The target is a DUF4168 domain-containing protein from Nannocystis, a small and largely helical protein. The binder is a nanobody, a single antibody domain that reaches its target mainly through three loops, CDR1, CDR2 and CDR3. Every structure here, and every judgement of better or worse, was computed from predicted models of the interface; nothing was measured.

Target sequence: MFLALVVACGGSGGKVDQAVAIAKELREKPDEAEKILGAHQMTAEQWETLMYEIADDPAMAEQFEAGLQKK

Starting nanobody: DVQLVESGGGLVQPGGSLRLSCAASGDIFSNSIMGWYRQAPGKQRELVATIRPSGTTNYADSVKGRFTISRDNAKNTVYLQMNSLRPEDTAVYYCNAFRLRGGVLPERYWGQGTLVTVSS

Co-folded model of the target and the binder:
Amino acid sequence: MFLALVVACGGSGGKVDQAVAIAKELREKPDEAEKILGAHQMTAEQWETLMYEIADDPAMAEQFEAGLQKK
Amino acid sequence: DVQLVESGGGLVQPGGSLRLSCAASGDIFSNSIMGWYRQAPGKQRELVATIRPSGTTNYADSVKGRFTISRDNAKNTVYLQMNSLRPEDTAVYYCNAFRLRGGVLPERYWGQGTLVTVSS
Repeated sequence: MFLALVVACGGSGGKVDQAVAIAKELREKPDEAEKILGAHQMTAEQWETLMYEIADDPAMAEQFEAGLQKK
Repeated sequence: DVQLVESGGGLVQPGGSLRLSCAASGDIFSNSIMGWYRQAPGKQRELVATIRPSGTTNYADSVKGRFTISRDNAKNTVYLQMNSLRPEDTAVYYCNAFRLRGGVLPERYWGQGTLVTVSS
């Protein structure tokens, strides 16, 4: 099975894909932020660092935004 | 309420320059990464440039060396100086603010957009 036949880029840039999943959960249940981050083994400080890293990098920001627009 | 208001778009010939401005209302500016995105007809919106509260900047490869983002914290305004404009830079340019509410919840705010057309 060749990865070349898979058009989806969900596996590349894994930290951005994780951030997309977390951000979607946070949008659905904003009052459960600590529980959601804890389930992903992430502190609020680590999350903040990751979010600013992504937002400040053009390639990661494009991947993050595209991921949030997918189902 | 947070509002982002862009200005400075227009028609310019290839090789020309424009400067876009984005004024932010409210307390959002000082703690936000400010940025410019653009969307050409029929294309996905793409990131052009960002600037952190510290003044640190980043650019898409397609605009490096031609575009400069800057901020004036006293005026709550971010700028995009666009030089050496090309027809492929034609797009609606959107100002964007990104912050973490409560240190956790990612929030983005978008302006209404300002059209830049690069054509002879």

Residues are numbered sequentially along each chain as shown, not by an antibody scheme.

The site on the target is mostly helical and mixes two kinds of surface. W47, M51, Y52, A55 and P58 offer nonpolar and aromatic surface, with L26 and A33 nearby, while E48, D56 and E65 bring negative charge. In the starting model, the binder's CDR1 and CDR2 met the target around Y52 and D56. I33 lay against Y52, T50 hydrogen-bonded to D56, and R52 formed a salt bridge with D56. CDR3 covered the rest: F98 and L100 sat over M51 and Y52, V104 and L105 reached L26, P106 touched W47 and M51, and R108 paired with E65. This starting design was the first baseline, the running best against which each trial was compared.

## Trial 1: N31D/L100K

The mutations N31D in CDR1 and L100K in CDR3 were made together, and the pair was predicted to impair binding. In the baseline, N31 only grazed the target's Y52, while L100 nestled against E48, M51 and Y52. The model could not place either new side chain with confidence. A likely reason is that K100 put a charge where leucine had met the nonpolar surface of M51 and Y52, even with E48 close by. The two effects cannot be separated. The baseline stayed as it was.

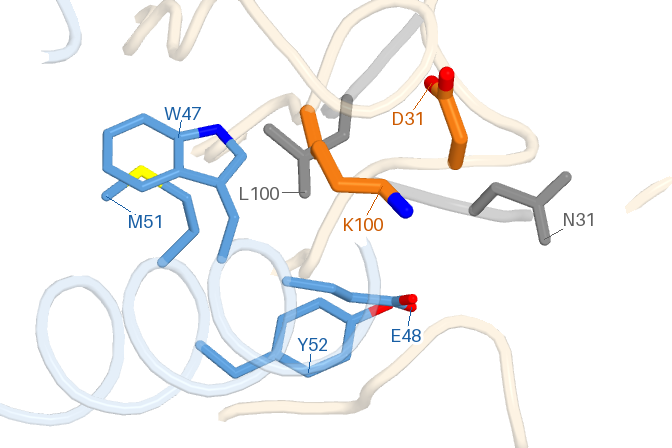
N31D/L100K near target residues W47, E48, M51 and Y52, with the old side chains in gray, the new ones in orange and the target's residues in blue. The close-ups each come from a single predicted structure, whose polar contacts are dashed; a bond that most other predictions lack is treated as absent in the text.

## Trial 2: F98L/L100I

Two CDR3 mutations, F98L and L100I, were combined, and the modelled interaction got weaker. F98 had rested on the target's M51, Y52 and A55, and L100 on E48, M51 and Y52. Neither replacement settled into a reliable position. Both swaps kept the side chains nonpolar, so loss of greasy character cannot be the explanation; a change of shape may matter, but the contacts do not show which mutation was responsible. The baseline was kept.

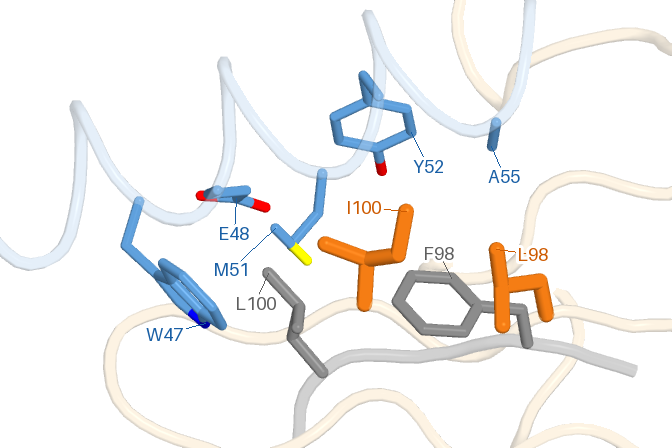
F98L/L100I near target residues W47, E48, M51, Y52 and A55.

## Trial 3: T50F/Y59F

T50F and Y59F, both in CDR2, were disfavored by the calculation. T50 had hydrogen-bonded to the target's D56, whereas Y59 had merely brushed P58. Neither phenylalanine could be placed dependably. Phenylalanine cannot hydrogen-bond through its side chain, so T50F probably cost the design its polar partner for D56, though Y59F may have contributed too. The baseline did not change.

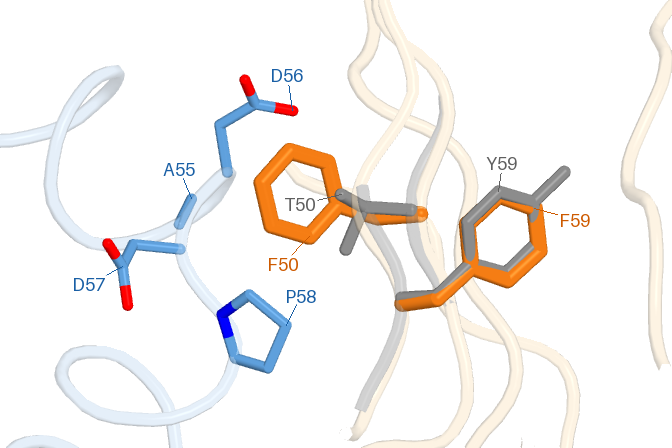
T50F/Y59F near target residues A55, D56, D57 and P58, with the variant laid onto the earlier design's pose.

## Trial 4: L105P

L105P, a single mutation in CDR3, was predicted to destabilize the complex. L105 had been in contact with the target's L26, and the model gave no trustworthy position for P105. Because nothing else changed, the predicted loss belongs to this mutation. Proline is smaller than leucine and stiffens the backbone, so it may have disturbed the loop as well as the contact. The baseline stood.

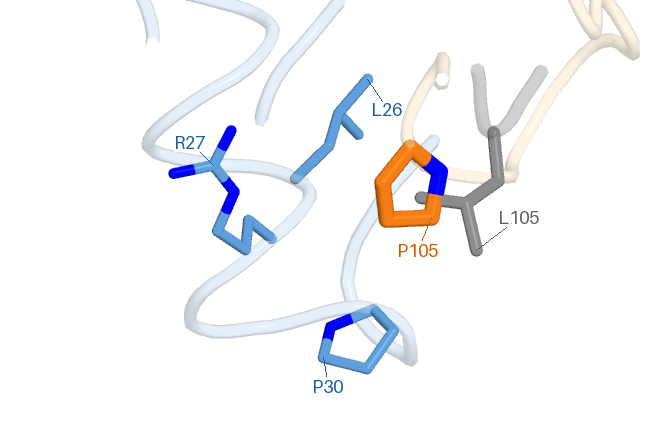
L105P near target residues L26, R27 and P30.

## Trial 5: I33L/F98L

I33L in CDR1 and F98L in CDR3 were introduced together, and the pair was predicted to improve binding. L33 kept the contact that I33 had made with the target's Y52. L98, smaller than the phenylalanine it replaced, only skimmed M51, Y52 and A55. Elsewhere, the binder's P53 came to rest on Y52 and V104 on W47. Those new contacts suggest that the loops settled differently, but they do not reveal which mutation helped. The design carrying L33 and L98 became the baseline.

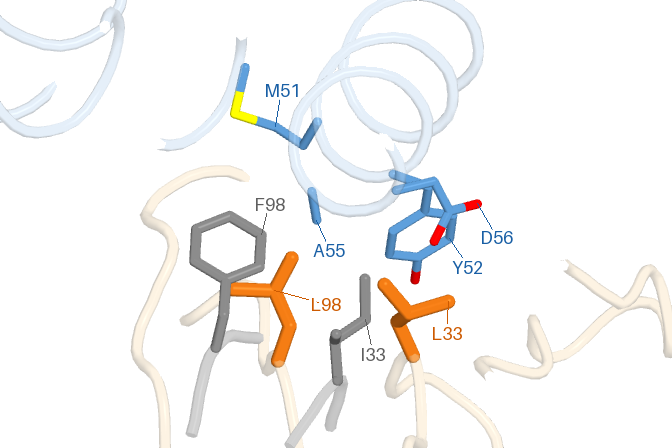
I33L/F98L near target residues M51, Y52, A55 and D56.

## Trial 6: L100M/R108I

L100M and R108I, both in CDR3, together made the modelled interaction weaker. L100 had touched the target's E48 and M51; M100 held on to M51 alone. R108, which in this baseline only grazed A55, gave way to an isoleucine that found F64. P106 also gained A23 and W47, while P53 lost Y52 and V104 lost L26. The contacts thus shifted in both directions and do not clearly explain the result. The baseline remained in place.

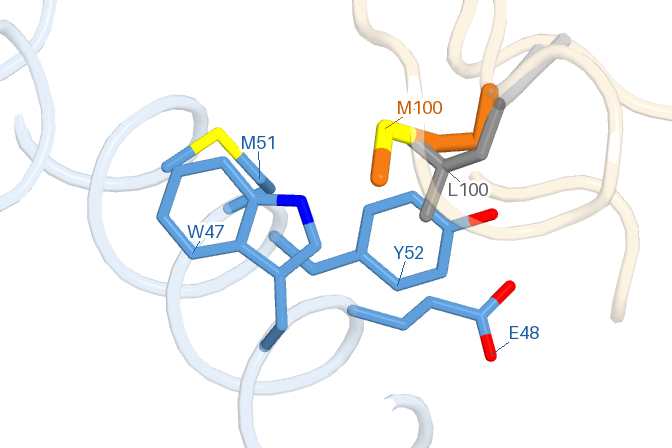
L100M near target residues W47, E48, M51 and Y52.

## Trial 7: L33P/G103E

L33P in CDR1 and G103E in CDR3 were tested as a pair, and a large loss was predicted. L33 had leaned on the target's Y52, and G103 had lightly touched W47. Neither new residue had a confident position. Proline restricts the backbone, and E103 added negative charge to a region that already contains the target's E48, so either could plausibly have hurt. The baseline was retained.

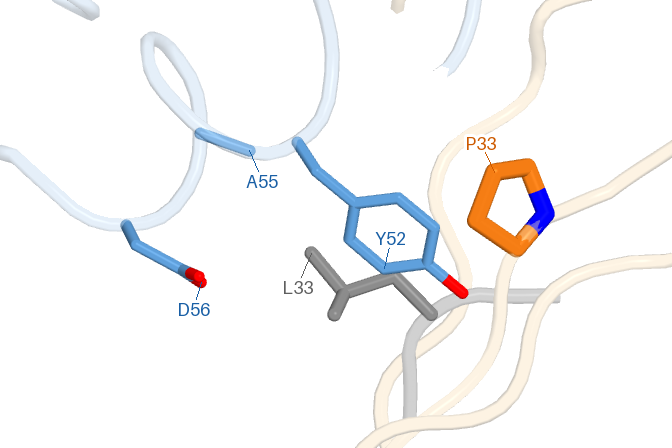
L33P near target residues Y52, A55 and D56.

## Trial 8: G103H

G103H, made alone in CDR3, was strongly disfavored by the calculation. G103 had just reached the target's W47, but H103 held no lasting contact with the target. Around it, L105 exchanged L26 for A23, and the framework residue L47 gained P58. Histidine adds a sizeable ring where glycine has no side chain, so the loop may have had to shift to make room. The baseline was unchanged.

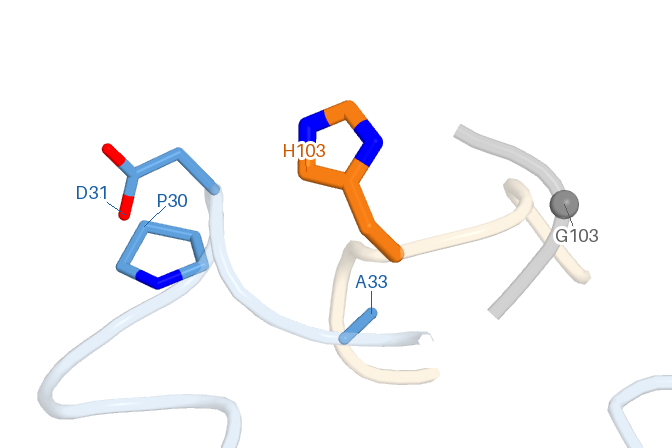
G103H near target residues P30, D31 and A33, with the old binder laid onto the new pose.

## Trial 9: L33F/L100S

With L33F in CDR1 and L100S in CDR3, the complex was predicted to be far less stable. L33 had covered part of the target's Y52, and L100 had touched E48 and M51. Neither F33 nor S100 was placed convincingly. Serine is small and polar, a poor substitute for leucine against M51, which may account for part of the loss; the effect of F33 cannot be judged separately. The baseline carried on.

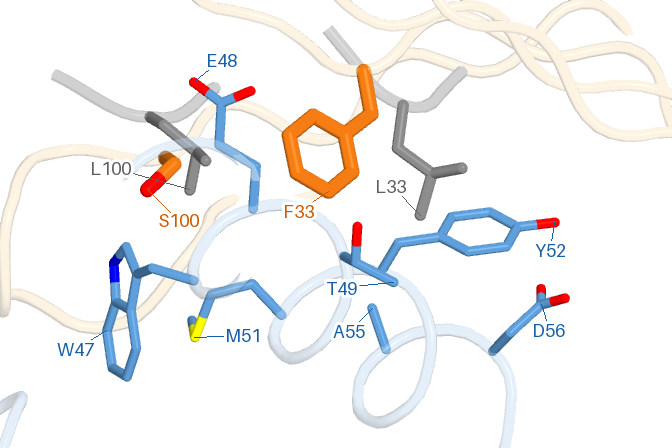
L33F/L100S near target residues W47, E48, T49, M51, Y52, A55 and D56.

## Trial 10: S32F

S32F, a lone mutation in CDR1, was predicted to impair binding severely. S32 had made only a glancing contact with the target's Y52, and F32 took up no dependable position. The loss can be assigned to this mutation. Phenylalanine is much bulkier than serine, so crowding is a reasonable inference, even though an aromatic partner for Y52 might have looked attractive. The baseline held.

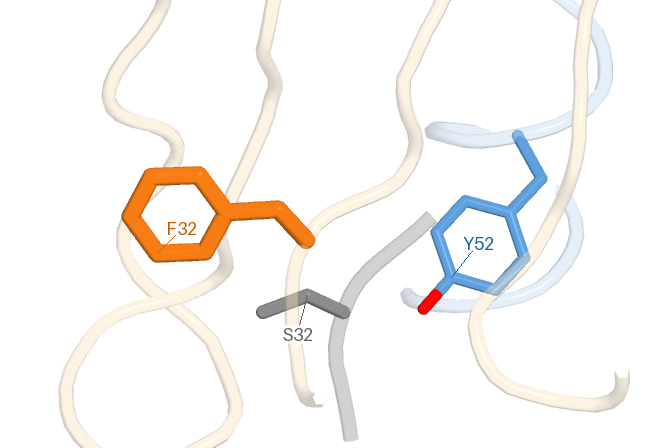
S32F near target residue Y52.

## Trial 11: R52V/L98N

R52V in CDR2 and L98N in CDR3 together brought a large predicted loss. R52 had both covered the target's Y52 and formed a salt bridge with D56, while L98 had lightly met M51, Y52 and A55. The model was unsure where V52 and N98 belonged. Valine has no charge to pair with D56, which probably contributed, although asparagine also put a polar group near nonpolar surface. The baseline was not replaced.

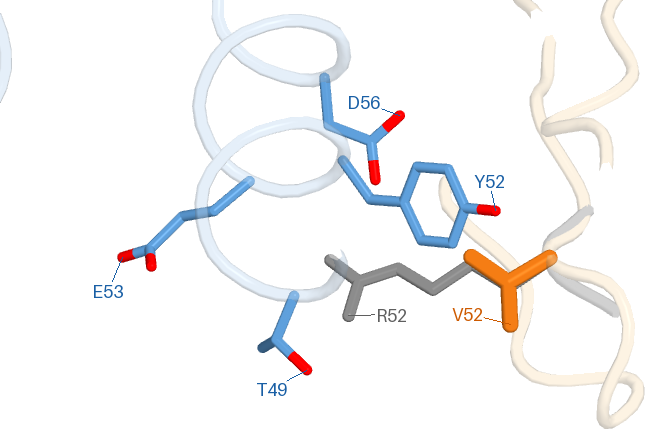
R52V near target residues T49, Y52, E53 and D56, with the variant laid onto the earlier design's pose.

## Trial 12: L98I/L105V

L98I and L105V, two conservative mutations in CDR3, made the modelled interaction much weaker. I98 lay more firmly on the target's A55 than L98 had, and V105 kept the contacts of L105 with L26 and R27. L47 even gained P58, and P106 gained A23. The listed contacts therefore do not explain the drop. The baseline persisted.

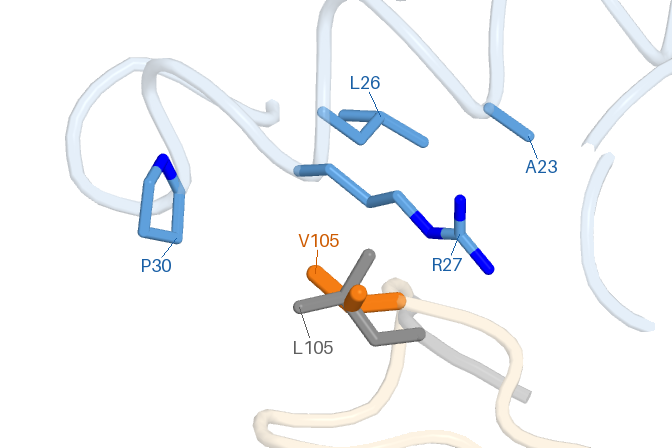
L105V near target residues A23, L26, R27 and P30.

## Trial 13: G103H/R108F

G103H and R108F, both in CDR3, were combined, and the pair was predicted to improve binding. H103 made slight contact with the target's W47 and E48. The larger change was at position 108, where arginine had only grazed A55 and F108 now covered F64, E65 and L68. L33 also gained A55, L47 gained P58 and L98 gained M51, while V104 lost L26. G103H alone had been disfavored, so the gain probably depended on R108F, whose aromatic ring suits nonpolar F64 and L68. This design became the baseline.

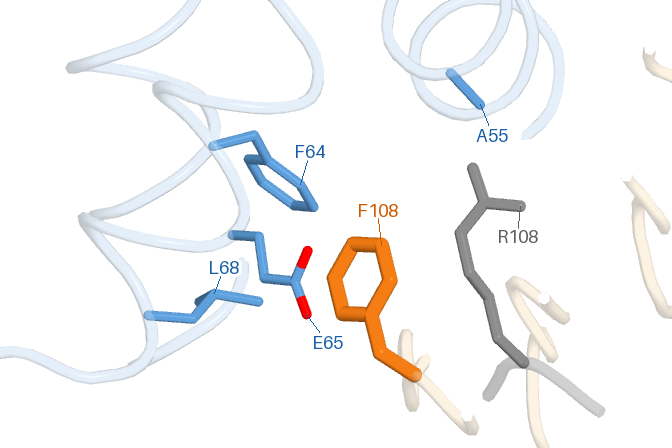
R108F near target residues A55, F64, E65 and L68.

## Trial 14: L33W

L33W, a single mutation in CDR1, was favored by the calculation. W33 preserved the contacts of L33 with the target's Y52 and A55 and added a hydrogen bond to D56, although N58 in CDR2 lost its own contact with D56. Tryptophan combines a broad aromatic surface with a polar group, which plausibly suits a spot where Y52 and D56 lie side by side. The predicted gain belongs to this mutation, and the design with W33 became the baseline.

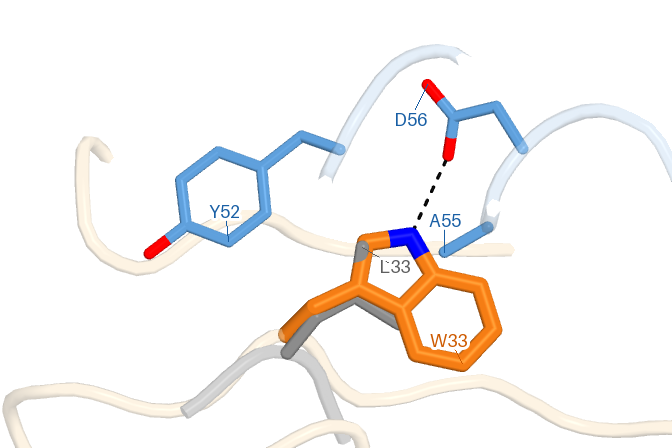
L33W near target residues Y52, A55 and D56.

## Trial 15: L98F/L105Y

L98F and L105Y, both in CDR3, were predicted to destabilize the complex strongly. F98 touched more of the target than L98 had, adding Y52 and A55 to M51. Y105, however, kept R27 but lost L26, and V104 and P106 let go of W47 and L68. The larger rings may have pushed the loop out of its earlier fit, though the two mutations cannot be told apart. The baseline was left in place.

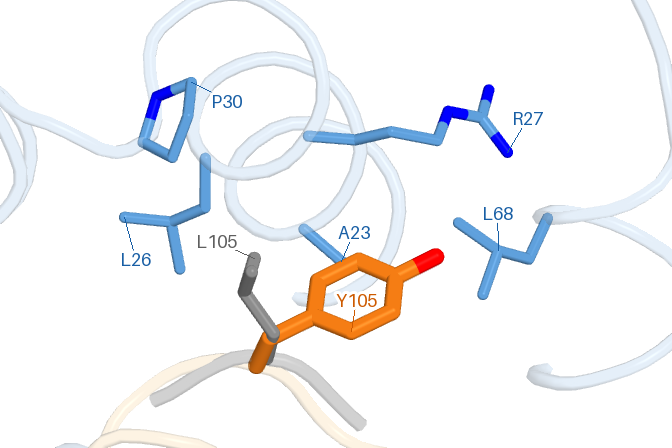
L105Y near target residues A23, L26, R27, P30 and L68.

## Trial 16: R52I/F108M

R52I in CDR2 and F108M in CDR3 together produced a large predicted loss. I52 still lay on the target's Y52 but lacked the salt bridge to D56, and T50 lost its hydrogen bond to the same residue. M108 exchanged F64 for A61 while keeping E65, and P106 lost L68. Y37 gained a hydrogen bond to the backbone of A55, and L98 gained A55. Losing the charged pairing with D56 is the likeliest contributor, but F108M may also have mattered. The baseline survived.

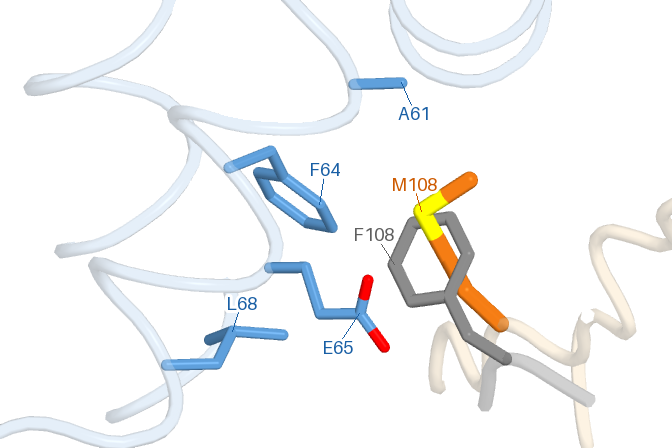
F108M near target residues A61, F64, E65 and L68.

## The best design

The best design overall was the one reached in trial 14. It differs from the start by I33W, F98L, G103H and R108F, and it was predicted to be a far better binder than the starting nanobody, with a confidently modelled interface.

Final nanobody: DVQLVESGGGLVQPGGSLRLSCAASGDIFSNSWMGWYRQAPGKQRELVATIRPSGTTNYADSVKGRFTISRDNAKNTVYLQMNSLRPEDTAVYYCNALRLRGHVLPEFYWGQGTLVTVSS

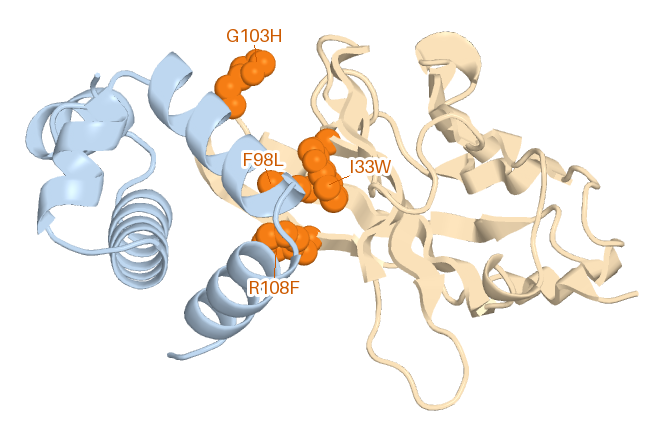
The whole final complex, with the target in pale blue, the binder in pale orange and the side chains that differ from the start as orange spheres.

## What this target wants from a binder

The predictions favor a binder that pairs polar and charged groups with D56 while laying nonpolar side chains along the rest of the site.

Around Y52 and D56, position 33 favored tryptophan, which offers both an aromatic face and a hydrogen bond. Position 52 favored arginine: both uncharged replacements accompanied large predicted losses, though each came with a second mutation. T50 is best kept for its hydrogen bond to D56, with the same caution. S32 should stay small, since phenylalanine there was disfavored on its own.

In CDR3, leucine was the best residue tried at 98, 100 and 105. At 100, lysine, isoleucine, methionine and serine all appeared in weaker designs, but never alone. At 105, proline was harmful by itself, while valine and tyrosine were tested only in pairs. At 98, leucine was part of one improvement and one loss, so its value seems to depend on its surroundings.

Position 108 favored phenylalanine against F64 and E65, in the company of H103. Histidine at 103 did poorly without it, so the two are best treated as a pair.

What to avoid, then, is uncharged residues at 52, proline at 105 and bulk at 32. More contact is not a reliable guide either: some variants gained contacts and were still predicted to bind worse.